# Nanobody variants against an MmcQ-like protein

Target, an MmcQ-like protein from Pseudomonadota: MQLDRVKSYLLSKPEAVEVYPFDNRTAVFKVQGKMFALLTRYQAKGLLNLKCQPDHAIELRDVFEEVIPAYHMNKRHWNSVMYEGSLPDGEIECLIDHSYALVVKGMKKSIKEGLVLRHGEMAVYGSDIQER

Starting nanobody: QVQLQESGGGLVQPGGSLRLSCAASGGTLGSYTMSWVRQAPGEGREWVSSILRDGGIAFYADSVKGRFTIARDNVKNTLYLLMDSLKSDDTAVYYCAKVGRFRKVESYTHWGQGTQVTVSS

The two are predicted to dock like this:
């Protein structure tokens, strides 16, 4: 997946905004002030940092060669995805959707209910109701 | 060693639905990332869907996304594939398998015997 495609998908998430809180090169993607993704580079490789529950994070690293412990972030709740490799776009999008949904689920009830009212449950949580 | 048995296949018209089941014995599915894989006549094995051990994240091939749903019930020791909006291209033998590397079906261990799905007008 190419960088412009990854950014386009990240920005397609409801009320997603791109910000640069650390420098001019590290893009951070937030919803309602909470980070759900970070784009960075390490050793000339593009990395997409995504939030994940600790048990899922470990399992994803076992089954995806392109998923590694997060670079310079909390390794229990974050993975890095090498999105420029052979990992199909659909799998990258699924991991983005999961990170976004997880971040929204941790918000105050009024905030997440407002997101669902404005955008629909499918747009916010996808088809995976088990993420509630 | 875990033994896997698929069921629920059959003949269905285009646009129809089926629910496949994969029952496990001699072991527990809850310890494994699981996949559905299909093989059409004269074709290689094609990965369809995978689900993490607790059912928390599921993945789908682009060809089935939005139409198929993978699920698991670790208490009943059973894996499911709910198939909606079936097309002739979905005609295949469907297998459940224990995942090695998710998209590398050659790394999978412990396969069921398969269940035939035929989509025909």
């Amino acid at each position: 997946m190419q960088l412009d495609r990854v950014k386009s998908y990240l920005l397609s998430k409801p009320e997603a905004v791109e910000v640069y809180p650390f420098d001019n090169r590290t893009a951070v993607f937030k919803v309602q002030g909470k980070m759900f993704a970070l784009l960075t580079r390490y050793q000339a490789k593009g990395l997409l940092n995504l939030k994940c529950q600790p048990d899922h994070a470990i399992e994803l690293r076992d089954v995806f060669e392109e998923v590694i412990p997060a670079y310079h972030m909390n390794k229990r709740h974050w993975n890095s995805v090498m999105y420029e490799g052979s990992l199909p776009d659909g799998e990258i999008e699924c991991l983005i959707d999961h990170s976004y949904a997880l971040v929204v689920k941790g918000m105050k009830k009024s905030i997440k209910e407002g997101l669902v009212l404005r955008h629909g449950e499918m747009a916010v949580y996808g088809s995976d109701i088990q993420e509630r | 060693q875990v033994q896997l048995q698929e069921s629920g296949g059959g003949l269905v018209q285009p646009g129809g639905s089926l629910r496949l089941s994969c029952a496990a014995s001699g072991g527990t599915l809850g310890s494994y990332t699981m996949s559905w894989v299909r093989q059409a006549p004269g074709e290689g094995r094609e990965w369809v869907s995978s689900i993490l051990r607790d059912g928390g994240i599921a993945f789908y091939a682009d060809s089935v996304k939005g139409r198929f749903t993978i699920a698991r019930d670790n208490v009943k020791n059973t894996l499911y594939l709910l198939m909606d909006s079936l097309k002739s291209d979905d005609t295949a033998v469907y297998y459940c398998a224990k995942v090695g590397r998710f998209r590398k079906v050659e790394s999978y261990t412990h396969w069921g015997q398969g269940t035939q799905v035929t989509v025909s007008s």

The site is largely helical. The target offers nonpolar L60, V63, F64 and L95, histidines H56 and H98, and acidic residues including E59, E65 and E91. The nanobody meets it mainly through CDR2 and CDR3. Numbering is sequential along each chain and follows no antibody scheme.

All structures and binding effects are computed, not measured. Each round compares a nanobody variant with the parent, the best design so far.

## CDR2 and CDR3 at the polar surface

Problem 1. In CDR2, D54 rests against target H56 and hydrogen-bonds to it. Is D54T worth synthesizing for tighter binding?

Solution. No, it is predicted to bind worse, so D54 stays. No reliable pose emerges, but threonine may lack the reach or charge to engage the histidine.

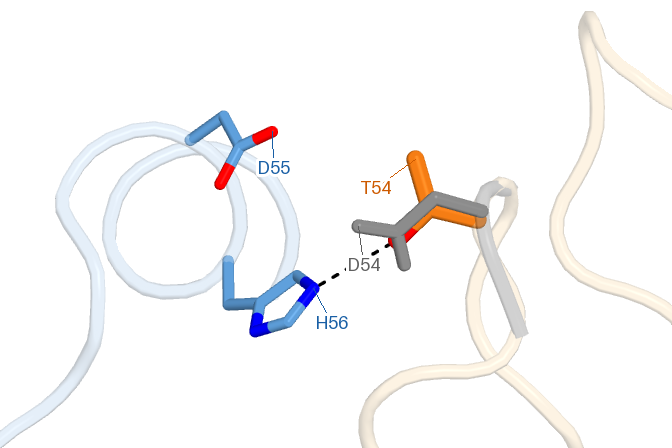
D54T beside target D55 and H56, with the old side chain gray, the new one orange and target residues blue. Here and below, any dashes link polar atoms that lie close in one sampled model; the text follows the consensus of the predictions, so the two can differ.

Problem 2. In CDR3, R103 forms a salt bridge with target E66 and touches L87, P88 and E91, while binder S107 makes no lasting contact. Should R103H/S107T bind worse than the parent?

Solution. No, it is expected to bind better and becomes the parent. H103 keeps target P88 and E91, T107 has no stable partner, and binder V99 gains contact with target V63. A compact ring may fit better than arginine, though neither mutation can be credited alone.

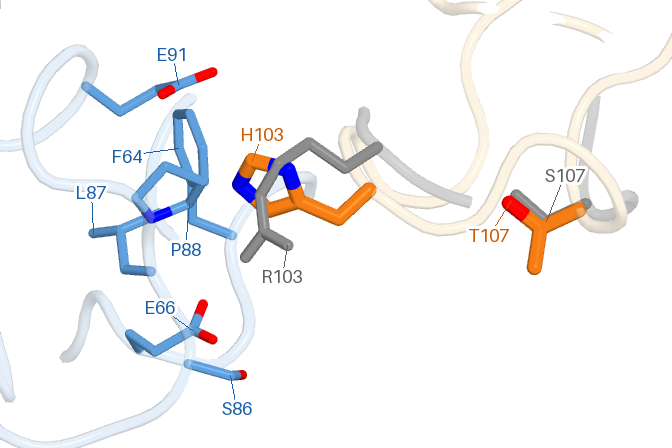
R103H/S107T with target F64, E66, L87, P88 and E91.

Problem 3. R53 in CDR2 lies against target E59, making a salt bridge and a backbone hydrogen bond. How does R53H affect affinity?

Solution. Predicted affinity increases, and the mutation is carried forward. H53 replaces the salt bridge with a side-chain hydrogen bond, while binder I57 loses target H56. In this parent, a shorter, less flexible donor may engage the glutamate at lower cost.

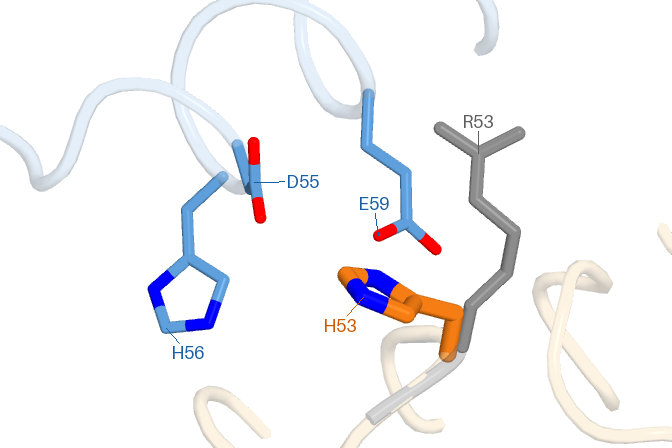
R53H near target D55, H56 and E59.

Problem 4. Y32 in CDR1 grazes target E59, and I57 in CDR2 touches target H98. Is binding gained or reduced with Y32Q/I57Y?

Solution. Neither: predicted binding is about the same, and the parent stands. Q32 still grazes target E59, while Y57 spreads over target C52, H56, L60, L95 and H98. The contacts do not explain why this wider footprint brings no gain.

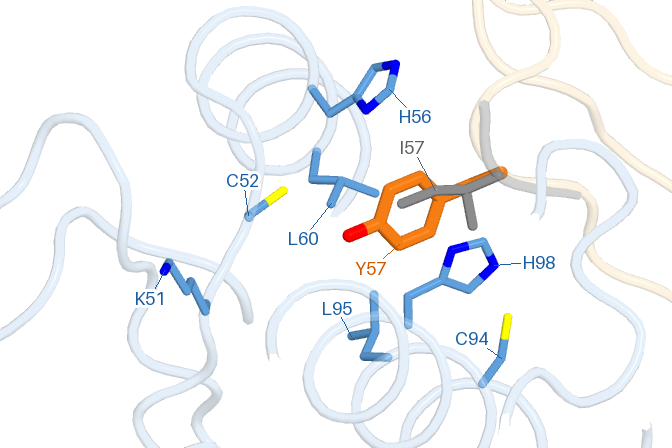
I57Y among target C52, H56, L60, L95 and H98.

Problem 5. R101 in CDR3 hydrogen-bonds to the backbone of target D62 and leans on E65. Does R101Y leave binding increased, decreased or unchanged?

Solution. Greatly decreased, the prediction says, so R101 stays. Y101 touches target V63 and E65 but lacks the hydrogen bond. Arginine's reach and positive charge probably suit this acidic stretch and its backbone carbonyls.

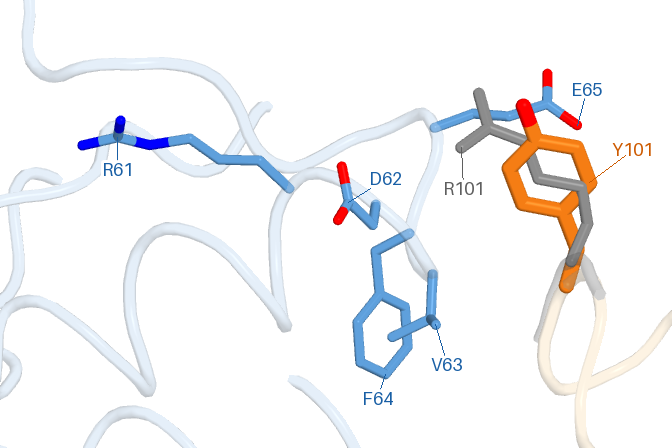
R101Y along target R61 to E65.

## The nonpolar patch around target F64

Problem 6. F59 in CDR2 nestles among target L60, F64, E91, C94 and L95. Suppose F59L were present: would the nanobody be a poorer binder?

Solution. Yes, it is predicted to be far poorer, and F59 is retained. The variant cannot be placed with confidence. Leucine is also nonpolar, but probably covers this broad patch less fully than a flat ring.

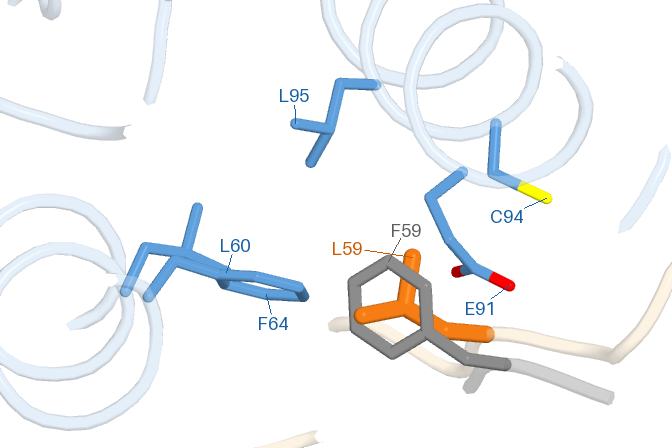
F59L with target L60, F64, E91, C94 and L95.

Problem 7. F102 in CDR3 shares a backbone-to-backbone hydrogen bond with target V63 and contacts V63, F64 and E91. Is F102I worth making for tighter binding?

Solution. Yes, predicted binding is far better, and this becomes the parent. I102 keeps the hydrogen bond and both nonpolar partners but leaves target E91. Binder R101 adds a hydrogen bond to target R61's backbone and contact with D62, while binder I57 regains target H56. A smaller hydrophobic side chain may let the loop settle closer.

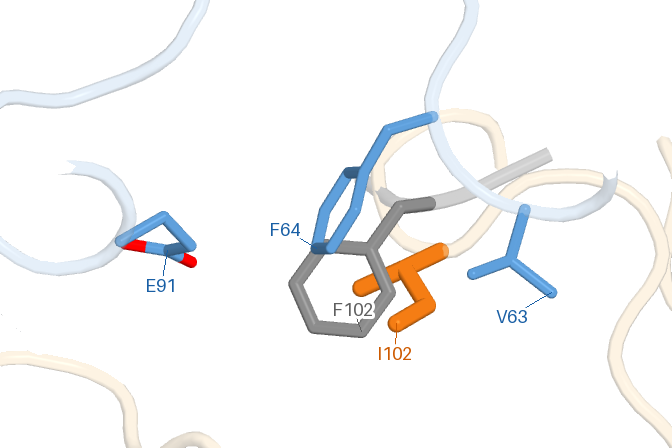
F102I against target V63, F64 and E91.

Problem 8. I102 now sits against target V63 and F64, its backbone hydrogen-bonded to that of V63. Should I102Y bind worse than the parent?

Solution. Yes, it is computed to bind far worse, so I102 stays. Y102 keeps the backbone bond and hydrogen-bonds to target E91, but no longer packs against V63. Binder R101 loses packing with target D62 and V63, as does binder H103 with target F64. The bulky ring probably unseats its neighbours.

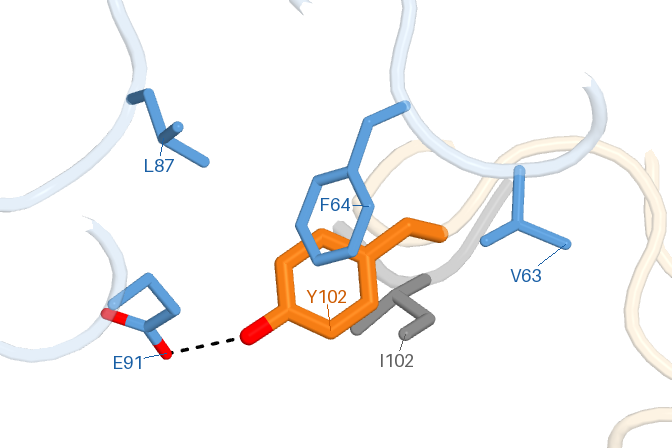
I102Y beside target V63, F64, L87 and E91.

Problem 9. H103 in CDR3 now touches target F64, P88 and E91, hydrogen-bonding to the last. What does H103Y do to affinity?

Solution. Modelled affinity decreases, and H103 remains. Y103 keeps all these interactions and adds target L87, so the contacts do not explain the loss. The position may prefer something smaller than either tyrosine or arginine.

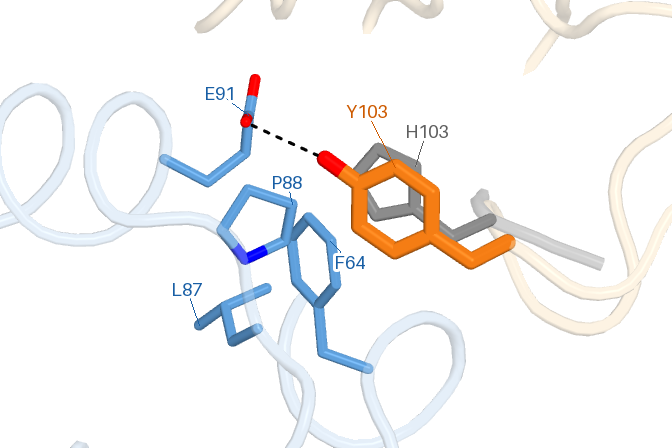
H103Y with target F64, L87, P88 and E91.

## Along the target helix from D55 to V63

Problem 10. Y32 in CDR1 only brushes target E59, whereas L52 in CDR2 lies across target H56, E59 and L60. Is binding gained or reduced with Y32R/L52R?

Solution. Predicted binding is sharply reduced, and neither mutation is kept. There is no dependable pose. Forcing a long, charged side chain into leucine's place is a plausible cause, but the two effects cannot be separated.

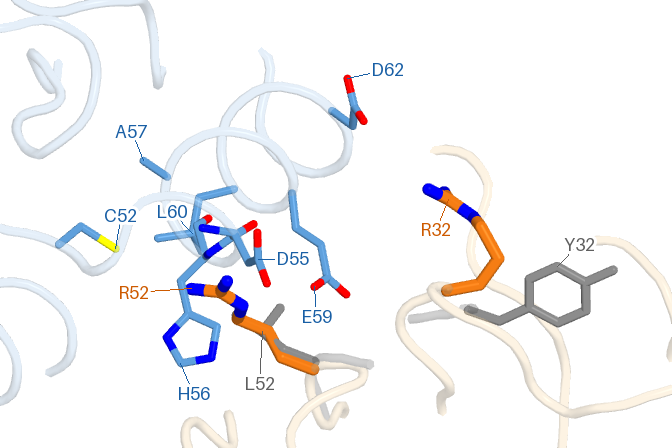
Y32R/L52R laid onto the parent's pose, near target D55, H56, E59, L60 and D62.

Problem 11. In CDR3, I102 holds its backbone bond to target V63 and covers V63 and F64. Would you classify binding with I102T as increased, decreased or unchanged?

Solution. Decreased, by a large predicted margin, so the parent stands. The pose shifts: T102 scarcely reaches target V63, and binder H103 takes over the backbone bond. Binder R101 loses its bonds to target R61 and D62. Threonine is branched like isoleucine, but seems too small and polar to anchor the loop.

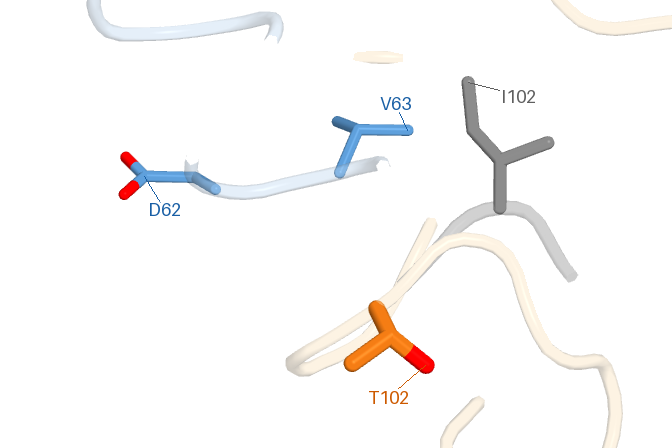
I102T near target D62 and V63, with the parent laid onto the new pose.

Problem 12. V99 in CDR3 rests on target V63. Suppose V99G were present: would binding be poorer?

Solution. Yes, poorer binding is expected, and V99 is kept. G99 makes no persistent contact. Binder R101 gives up its bonds to the target backbone and forms a salt bridge with target E65. Glycine probably both removes nonpolar support and loosens the loop.

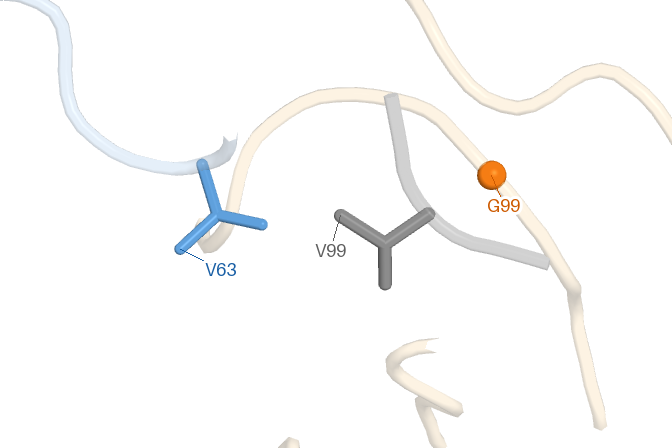
V99G beside target V63.

Problem 13. S31 in CDR1 has no regular target partner, while H53 in CDR2 touches target E59 and hydrogen-bonds to it through backbone and side chain. Is S31D/H53R worth synthesizing for tighter binding?

Solution. Probably not: predicted binding looks unchanged, so the parent stays. R53 restores the salt bridge, D31 finds no partner, and binder K104 gains contact with target E59's neighbour on the following loop, E65. Since round 3 favors histidine, D31 or the intervening F102I may offset that preference; the contacts do not settle it.

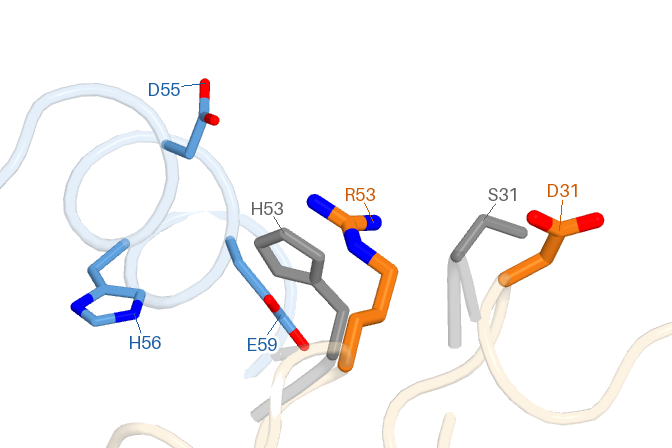
S31D/H53R with target D55, H56 and E59.

## The edges at target H98 and E65

Problem 14. I57 in CDR2 spans target H56 and H98. Should I57T bind worse than the parent?

Solution. Yes, far worse in the prediction, and I57 is retained. T57 keeps only target H98. Because the variant carrying tyrosine here holds its ground, the position probably needs more nonpolar surface than threonine offers.

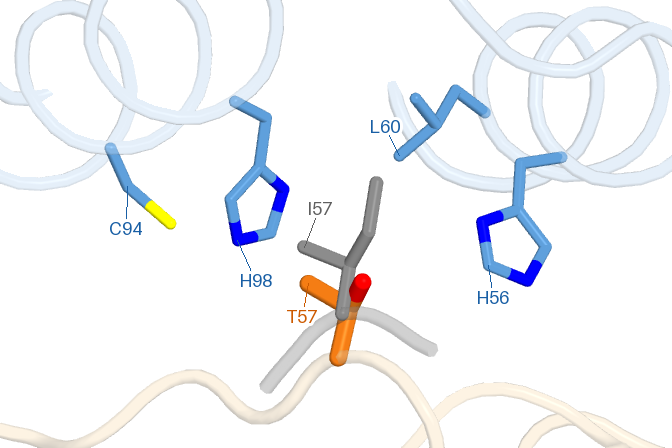
I57T near target H56, L60, C94 and H98.

Problem 15. K104 in CDR3 forms a salt bridge with target E65. What is the effect of K104G on affinity?

Solution. Computed affinity falls steeply, so K104 stays. The pose is uncertain, but glycine cannot form that salt bridge, and its flexibility may also unsettle CDR3.

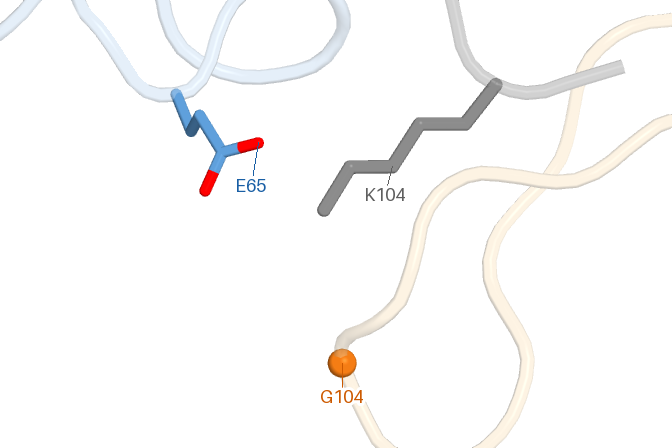
K104G laid onto the parent's pose, beside target E65.

## The whole interface

The best-ranked design is the round 7 variant, carrying R53H/F102I/R103H/S107T. It has a confidently modelled interface and is predicted to bind far better than the start.

Its sequence: QVQLQESGGGLVQPGGSLRLSCAASGGTLGSYTMSWVRQAPGEGREWVSSILHDGGIAFYADSVKGRFTIARDNVKNTLYLLMDSLKSDDTAVYYCAKVGRIHKVETYTHWGQGTQVTVSS

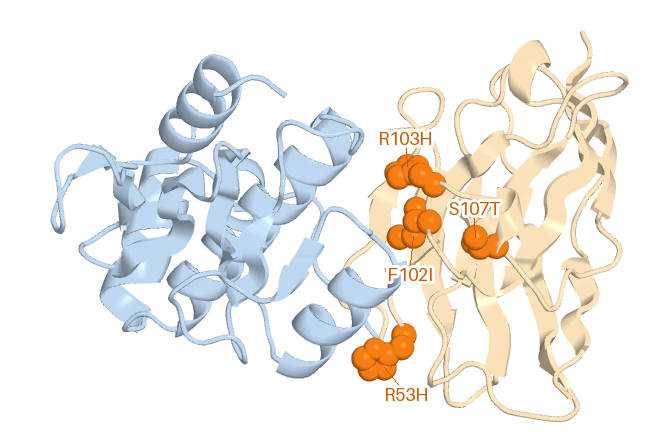
The final complex, with the target pale blue, the binder pale orange and side chains that differ from the start as orange spheres.

In CDR2, the predictions favor aromatic F59 on the target's nonpolar patch, a sizeable hydrophobic residue at position 57, and D54 facing target H56. Position 53 suits a donor for target E59, with a context-dependent edge for histidine. Binder L52 probably should stay nonpolar, though it is never varied alone.

In CDR3, they favor V99 and a medium-sized aliphatic residue at 102 against target V63, plus compact H103 beside target P88 and E91. Positive side chains complete the loop, with R101 reaching the target backbone and K104 pairing with target E65.

The predictions argue against glycine at binder positions 99 and 104, threonine at 54, 57 and 102, leucine at 59, and large aromatic rings at 101 to 103. Extra contacts alone do not ensure better predicted binding; each side chain should fit its place while leaving its neighbours seated.